The target, a CopG-type ribbon-helix-helix protein from cyanobacteria, poses a mixed chemical problem. Its helices and loops put charged side chains, hydrophobic patches and exposed backbone close together, so an antibody must cover the greasy parts without leaving buried polar groups unpaired.

Target sequence: MRHKQITVRLDAKLYGQLQRWQVQQGCSSLSEAIRRLLQQSLQPTEMTCPTVLQRLSTLEQQVAALERQLRPPQPTLETLTIPELERLNRPQLVALARDLGIYSYKLNNPALRQAIWAAKQAIYGQGQQ

Starting antibody, heavy and light variable domains: VH: EVQLVQSGAEVKKPGASVKVSCKASGYTFTIGNIYWVRQAPGQGLEWIGEIILLLDERNFNEKFKSRATLTVDTSTSTAYLELSSLRSEDTAVYYCARTYLDTYWGQGTLVTVSS VL: DIQMTQSPSSLSASVGDRVTITCKASQNVYESLAWFQQKPGKAPKGLIRSATILHSGVPSRFSGSGSGTDFTLTISSLQPEDFATYYCQQTYEEPLTFGQGTKVEIK

Predicted complex (target, then binder):
Amino acid sequence: MRHKQITVRLDAKLYGQLQRWQVQQGCSSLSEAIRRLLQQSLQPTEMTCPTVLQRLSTLEQQVAALERQLRPPQPTLETLTIPELERLNRPQLVALARDLGIYSYKLNNPALRQAIWAAKQAIYGQGQQ
Amino acid sequence: EVQLVQSGAEVKKPGASVKVSCKASGYTFTIGNIYWVRQAPGQGLEWIGEIILLLDERNFNEKFKSRATLTVDTSTSTAYLELSSLRSEDTAVYYCARTYLDTYWGQGTLVTVSS
Amino acid sequence: DIQMTQSPSSLSASVGDRVTITCKASQNVYESLAWFQQKPGKAPKGLIRSATILHSGVPSRFSGSGSGTDFTLTISSLQPEDFATYYCQQTYEEPLTFGQGTKVEIK
């Protein structure tokens, strides 16, 4: 619906190639031809076919598995210390914050740690005595 | 014990609005979240959005963002979902839920949208 | 949106059977996955959070495993009260999407 406009200069050879392509494809304007070429160039190619996508998925799973092996065990909220909280990476912080109903994507890691600590104190710091 | 008690069933015509209440008890209302899920007859669960009370933050499924409003009244520990411009496909049971370690659900509110 | 795909859509089992339900996410959700049980005409009931942690009061015959994109709910010895529909939900990224459900029926 809304269109953005850019202006580019093309040398005569490239301009001629674009005009020939326009005619061959049946495009009503050079603007249509350019849009079609950009869509072809900016979309995933057939070389991102199922085999490549399958390999990428496998690598992502292997990376996730390695990250899990290398990170410390998820501490329980009951025994969580400030040093342990400071060592957690973002996926671990998200998991705790979601469990506590206090996650927002707008929070950076320090803010997530503060929110998690406050929620922990509400369960364990107040109700334990 | 944690309890979420929802308002009663509603019958609405297309184009109207509905406001479902969810009264919480048995916990500190401002800690955690209240989120809303709906379930059309014989169908699965669909997340609508949430309010995170500690942060005063609202997050929506984009499908509902233009029609859904989430509010709370902390003096009565009550959360509200308002859904406007109702269509027949909005007929569903609407649930509120709260996660603070365990997840607790309201009993559900049937909203029927018919001519 | 992250798609959550459960398998199977339904299954028939006898009391005492071991039941396994899988849930696959279209992208990495780490351990941020929950499982819910729903009986006809009732609200869902939380079973598992963070892929593996049982909710309080949930019997130990229920267990969860997995991380990343592949998750499993296991009922080690099915009981009469376990005949229900089970849903997974990813809790990593909004919208917090659910699987389509798995109905566990009496054989």
């Amino acid at each position: 619906m809304r269109h953005k406009q850019i202006t580019v200069r093309l040398d005569a050879k490239l301009y001629g190639q674009l005009q020939r392509w326009q005619v061959q494809q049946g495009c009503s304007s050079l603007s249509e031809a350019i849009r079609r070429l950009l869509q072809q160039s900016l979309q995933p190619t057939e070389m991102t076919c199922p085999t490549v996508l399958q390999r990428l998925s496998t690598l992502e799973q292997q990376v996730a598995a390695l990250e899990r092996q290398l990170r410390p065990p998820q501490p329980t909220l009951e025994t969580l210390t400030i040093p342990e909280l400071e060592r957690l990476n973002r996926p671990q912080l998200v998991a705790l914050a979601r469990d506590l109903g206090i996650y927002s994507y707008k929070l950076n890691n320090p803010a997530l740690r503060q929110a998690i600590w406050a929620a922990k104190q509400a369960i364990y710091g107040q109700g334990q005595q | 014990e944690v309890q979420l008690v929802q308002s009663g069933a509603e019958v609405k015509k297309p184009g109207a609005s509905v406001k479902v209440s969810c009264k919480a008890s048995g916990y500190t209302f401002t800690i955690g979240n209240i989120y809303w899920v709906r379930q059309a007859p014989g169908q699965g669960l669909e997340w609508i959005g949430e309010i995170i009370l500690l942060l005063d933050e609202r997050n929506f499924n984009e499908k509902f963002k233009s029609r859904a409003t989430l509010t709370v009244d902390t003096s009565t520990s009550t959360a509200y979902l308002e859904l406007s411009s109702l269509r027949s496909e909005d007929t569903a049971v609407y649930y509120c839920a709260r996660t603070y370690l365990d997840t607790y659900w309201g009993q559900g509110t049937l909203v029927t949208v018919s001519s | 949106d992250i798609q959550m795909t459960q398998s199977p859509s339904s299954l028939s089992a006898s009391v005492g059977d071991r039941v396994t339900i899988t849930c696959k996410a279209s992208q990495n959700v780490y351990e941020s996955l929950a499982w819910f049980q729903q009986k006809p005409g009732k609200a869902p009931k939380g079973l598992i959070r963070s892929a593996t942690i049982l909710h309080s009061g949930v019997p130990s015959r229920f267990s969860g495993s997995g991380s990343g994109t592949d998750f499993t709910l296991t009922i080690s010895s099915l009981q009469p009260e376990d005949f229900a529909t089970y849903y997974c939900q990813q809790t990593y990224e909004e919208p917090l999407t659910f699987g389509q459900g798995t109905k566990v029926e009496i054989k």

All structures and binding effects here are model predictions, and experiments might show something different. Numbering runs sequentially along each chain, not by an antibody scheme. Antibody residues are marked heavy or light; all others are the target's. Each candidate is compared with the parent sequence, the best design up to that point.

The first candidate changes heavy glycine 32 to leucine, heavy isoleucine 52 to threonine and light serine 50 to glycine. The glycine grazes Leu100 and Gly101, the isoleucine packs against Ile102 and Ser104, and the serine hydrogen-bonds to Asp99. Variant and parent are predicted to bind about equally, so the parent stays. The pose shifts: heavy Leu32 meets Gly101, heavy Thr52 makes little contact and the serine's bond disappears. New bonds to the backbone of Gly101 and Tyr103 may offset the losses.

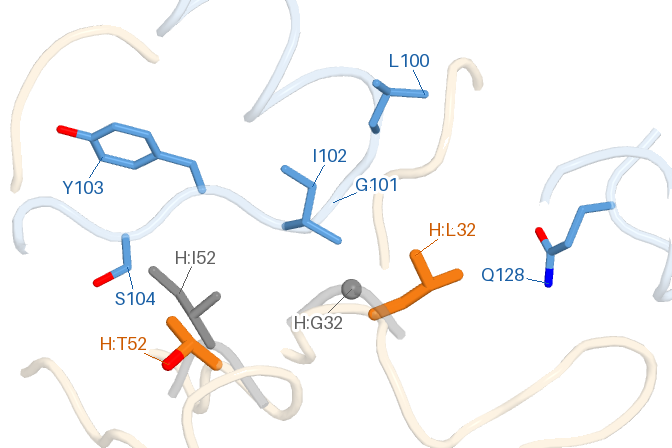
Heavy isoleucine 52 to threonine and glycine 32 to leucine near target residues Leu100 to Ser104, with old side chains gray, new ones orange and the target blue. Dashes in these pictures mark polar contacts in a single prediction; a bond that most other predictions lack is treated as absent in the text.

Next come heavy isoleucine 52 to tyrosine, heavy glutamate 57 to tyrosine and light leucine 96 to tryptophan. The old residues respectively touch Ile102 and Ser104, form a salt bridge with Lys106, and lean on Arg98. Following these changes, the antibody is expected to bind far less tightly, and they are dropped. No reliable pose emerges; three large rings may simply be too much to accommodate.

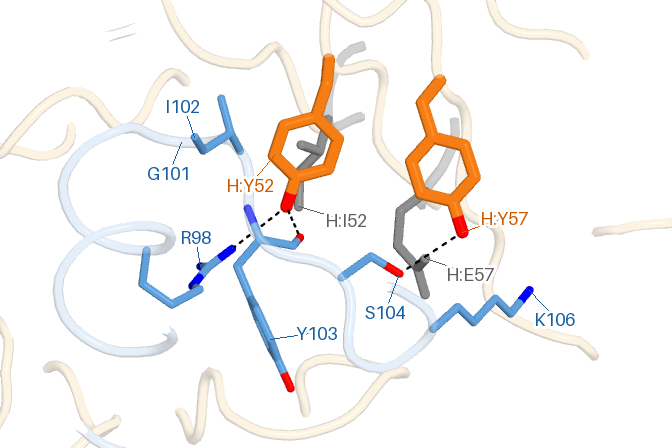
Heavy isoleucine 52 and glutamate 57, each changed to tyrosine, with Arg98, Ile102, Ser104 and Lys106.

A single change takes heavy tyrosine 100 to arginine in CDR-H3. The tyrosine packs against Leu100 and Ile123 and bonds to the Ala119 backbone. This candidate outperforms the parent in prediction and replaces it. The arginine keeps only the Ile123 contact, while heavy Asn59 gains a bond to the Tyr103 backbone. Arginine's flexible hydrocarbon stem may suit this patch better than a rigid ring, though no salt bridge appears.

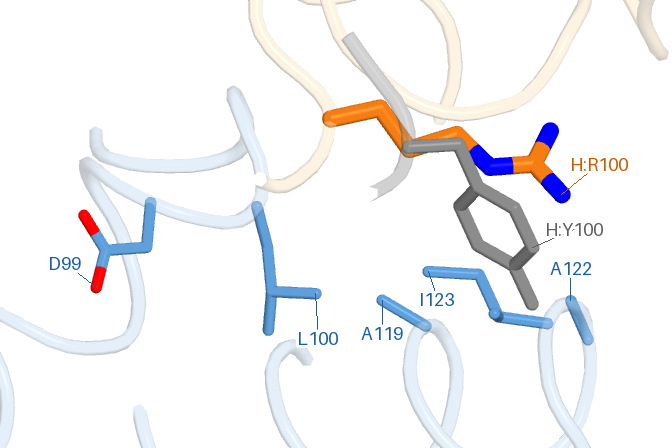
Heavy tyrosine 100 to arginine beside Leu100, Ala119 and Ile123.

Another candidate changes heavy glycine 32 and heavy leucine 101 both to phenylalanine. The glycine skims Leu100 through Ile102; the leucine touches Leu77 and Asp99 and pairs backbones with the latter. The variant is predicted to bind more weakly and is set aside. Heavy Phe32 reaches Ile102 and Ile123, and heavy Phe101 adds Leu100, but heavy Ile52 loses Ile102 and heavy Asn59 loses its bond. The rings may displace useful neighbors.

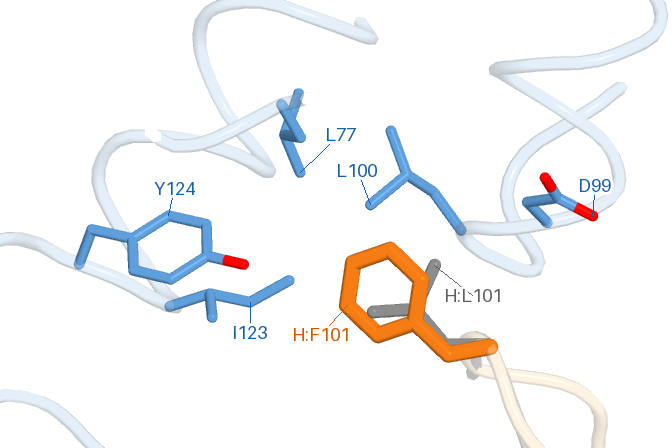
Heavy leucine 101 to phenylalanine among Leu77, Asp99, Leu100, Ile123 and Tyr124, with the old antibody laid onto the new pose.

Heavy asparagine 59 to serine and light serine 50 to threonine alter two hydrogen-bonding residues, partners of the Tyr103 backbone and Asp99 respectively. With both, the antibody should bind about as tightly as the parent, which is retained. Threonine's hydroxyl preserves the Asp99 bond. The shorter heavy Ser59 loses steady contact, suggesting that the Tyr103 bond is dispensable.

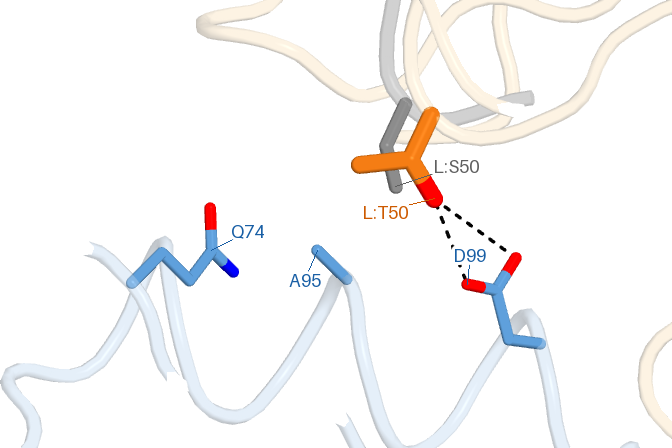
Light serine 50 to threonine near Gln74, Ala95 and Asp99.

The next pair is heavy glutamate 57 to asparagine and light glutamate 93 to isoleucine. The former bridges to Lys106; the latter only brushes Arg98. The pair's predicted binding falls below the parent's, and it is discarded. Heavy Asn57 bonds to Ser104 instead, and light Ile93 remains marginal. Removing two negative charges near basic residues probably costs attraction.

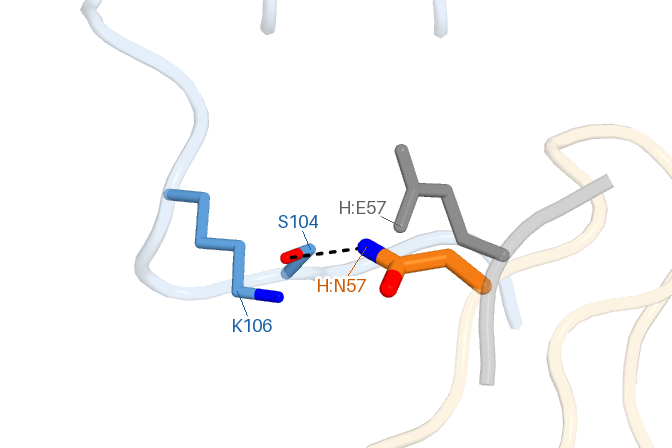
Heavy glutamate 57 to asparagine with Ser104 and Lys106.

Heavy threonine 99 to asparagine accompanies light glutamate 94 to lysine. The threonine rests against Asp99, and the glutamate forms a salt bridge with Arg98. Modelled binding is about level, so the parent stays. In a shifted pose, heavy Asn99 takes over backbone pairing with Gly101 from heavy Asn33. Arg98 loses its bridges to both light position 94 and heavy Glu50, perhaps balanced by new packing on Ala115 and Ala118.

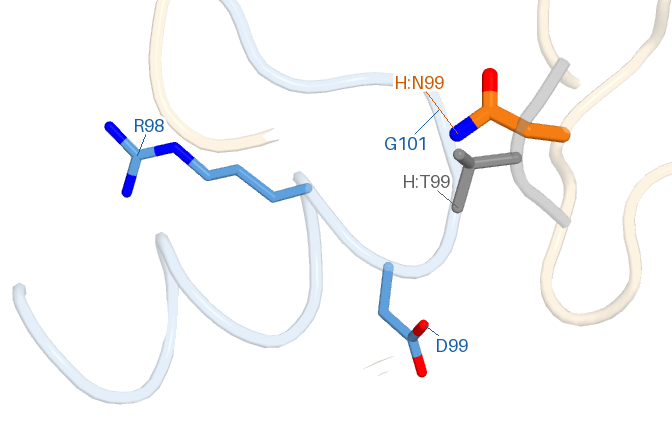
Heavy threonine 99 to asparagine beside Arg98, Asp99 and Gly101.

On the light chain, tyrosine 30 to tryptophan joins serine 50 to tyrosine. The old residues contact Pro91 and Asp99 respectively. After these changes, weaker binding is expected, and neither is kept. Light Trp30 adds Arg71 and light Tyr50 meets Gln74 and Ala95, but the Asp99 bond and some CDR-H3 packing vanish. Since glycine at light 50 was tolerated in an earlier combination, bulk seems a likelier culprit than the missing bond.

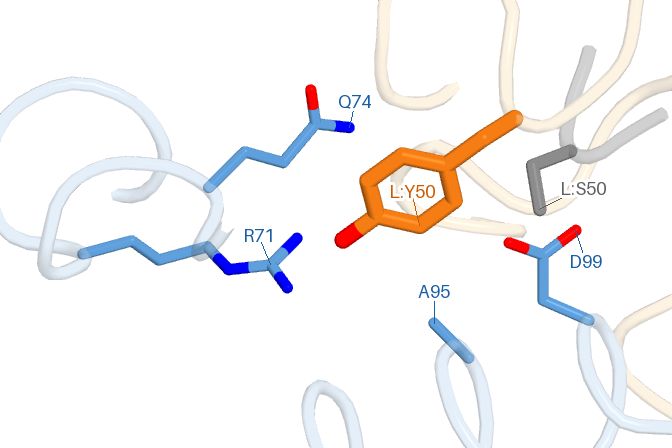
Light serine 50 to tyrosine near Arg71, Gln74, Ala95 and Asp99.

The following candidate changes heavy asparagine 33 to serine and heavy isoleucine 52 to valine. Both touch Gly101; the asparagine also pairs with its backbone, and the isoleucine reaches Ile102. This set beats the parent in predicted binding and is carried forward. Heavy Ser33 retains its contacts and heavy Val52 keeps Ile102. Smaller side chains may seat this loop more comfortably, though no new contact explains the gain.

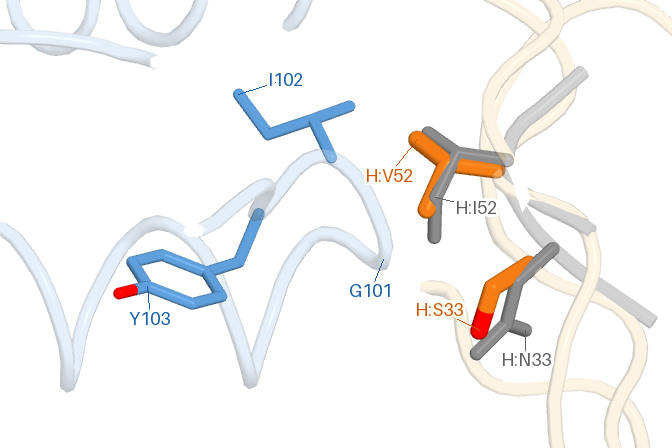
Heavy isoleucine 52 to valine and asparagine 33 to serine along Gly101, Ile102 and Tyr103, with the old antibody laid onto the new pose.

Then come heavy leucine 55 to glycine, light serine 32 to aspartate and light threonine 52 to asparagine. The leucine packs against Leu107, the serine grazes Ala95 and the threonine has no steady partner. The variant is predicted to bind more tightly and becomes the parent. Light Asp32 forms a salt bridge with Arg71, while the other two make no lasting contact. The pose shifts, bringing heavy Glu57 onto Ser104 and heavy Leu101 onto Ile123, and separating heavy Glu50 from Arg98. The new charge pair plausibly helps, but is not tested alone.

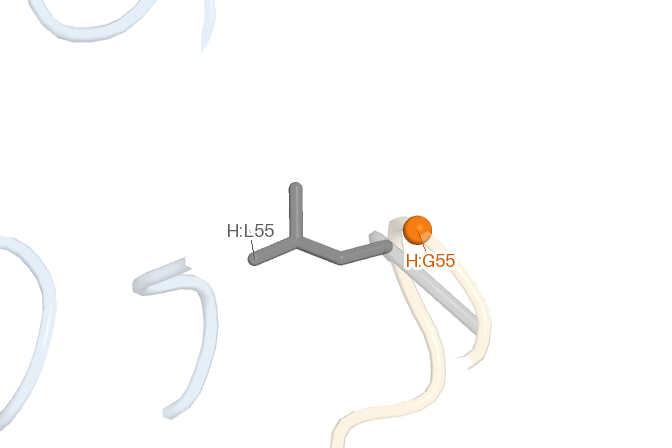
Heavy leucine 55 to glycine, with the old antibody laid onto the new pose and no target residue close enough to draw.

A heavy-chain trio changes glycine 26 to alanine, tyrosine 27 to asparagine and glutamate 57 to lysine. The first two hardly touch Gln129; the glutamate bonds to Ser104 and packs against it and Tyr105. So changed, the antibody is expected to bind less tightly, and the parent stands. None of the replacements holds a contact, and heavy Leu54 loses Ile102. Lysine cannot accept a hydrogen bond as glutamate does, which may loosen CDR-H2.

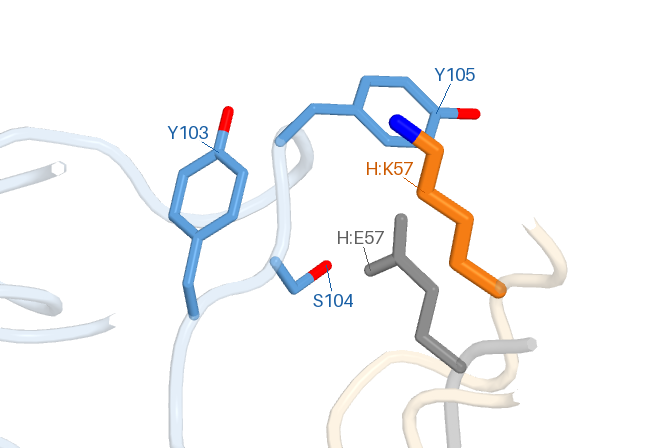
Heavy glutamate 57 to lysine near Tyr103, Ser104 and Tyr105.

Light glutamate 31 to valine is paired with light threonine 91 to glutamine. The glutamate now bridges both Arg68 and Arg71, while the threonine skims Arg98. This candidate falls far short of the parent in prediction and is dropped. Light Gln91 gains a backbone hydrogen bond with Arg98, but light Val31 cannot pair with arginines, and heavy Leu101 loses Leu77, Leu100 and Ile123. Both a charged anchor and a hydrophobic one appear to give way.

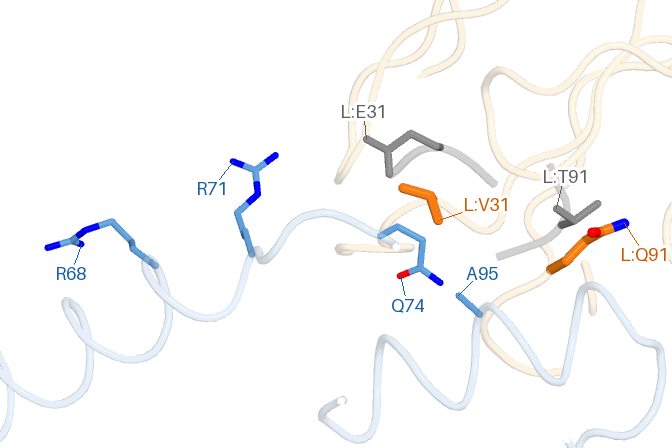
Light glutamate 31 to valine and threonine 91 to glutamine, with Arg68, Arg71, Gln74 and Ala95.

Heavy isoleucine 31 to leucine comes with light glutamate 94 to histidine. The isoleucine packs against Ala119, and the glutamate bridges to Arg98. Predicted binding is tighter than the parent's, and both changes are kept. Yet heavy Leu31 merely brushes Gln128, light His94 has no steady partner, and light Arg49 loses its bridge to Asp99. The contacts do not explain this gain.

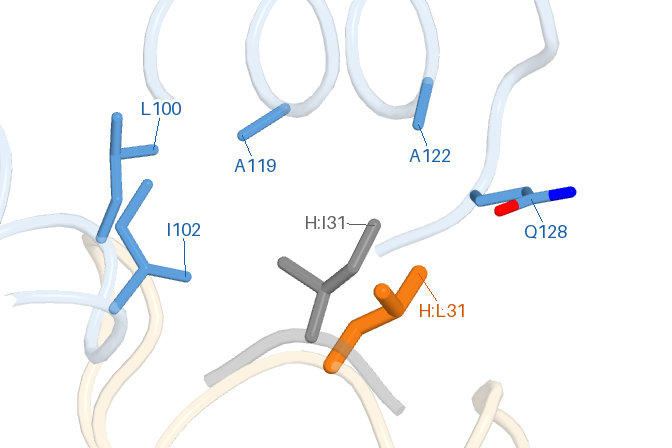
Heavy isoleucine 31 to leucine near Ala119, Ala122 and Gln128.

A further candidate changes heavy leucine 54 to valine and light tyrosine 30 to phenylalanine. The leucine touches Ile102; the tyrosine packs against Glu67 and Arg71 and bonds to the Glu67 backbone. Following these changes, much weaker binding is expected, and they are discarded. Heavy Val54 still reaches Ile102, but light Phe30 keeps only Arg71. Light Asn28 also releases Glu67, and light Glu31 releases Arg68, suggesting that the tyrosine's hydroxyl helps organize CDR-L1.

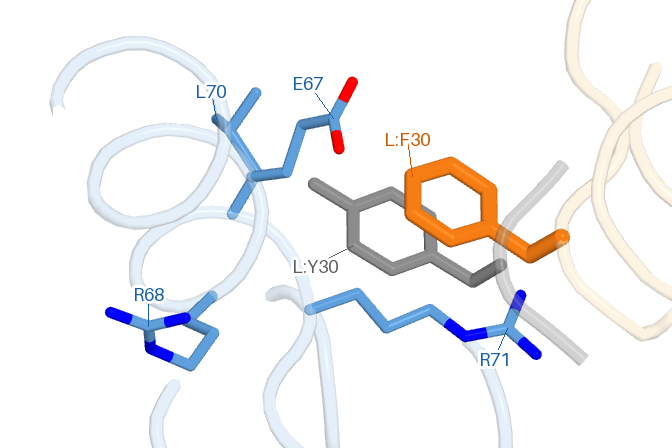
Light tyrosine 30 to phenylalanine beside Glu67, Arg68, Leu70 and Arg71.

The best design carries heavy Leu31, Ser33, Val52, Gly55 and Arg100 with light Asp32, Asn52 and His94. It is predicted to bind far better than the starting antibody, with a confidently modelled interface.

Final sequence: VH: EVQLVQSGAEVKKPGASVKVSCKASGYTFTLGSIYWVRQAPGQGLEWIGEIVLLGDERNFNEKFKSRATLTVDTSTSTAYLELSSLRSEDTAVYYCARTRLDTYWGQGTLVTVSS VL: DIQMTQSPSSLSASVGDRVTITCKASQNVYEDLAWFQQKPGKAPKGLIRSANILHSGVPSRFSGSGSGTDFTLTISSLQPEDFATYYCQQTYEHPLTFGQGTKVEIK

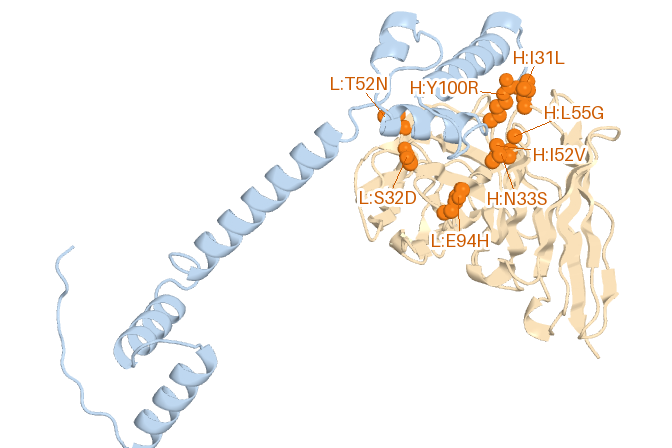
The final complex, target pale blue and antibody pale orange, with side chains that differ from the start as orange spheres.

For this target, the predictions favor acidic residues at light 31 and 32 facing Arg68 and Arg71, supported by light Asn28 and Tyr30 bonding to Glu67. They favor leucine at heavy 101, pairing with the Asp99 backbone and packing among Leu77, Leu100, Ile123 and Tyr124, with arginine beside it at heavy 100. Along Gly101 to Tyr105, they favor small heavy Ser33 and Val52, hydrophobic heavy Leu54 and glutamate at heavy 57. Salt bridges to Arg98 appear dispensable.

The predictions disfavor crowding the interface with larger aromatic rings, removing the acid at light 31 or heavy 57, and losing the hydroxyl at light 30. Only heavy Arg100 is tested alone, so the other preferences remain inferences from combined changes.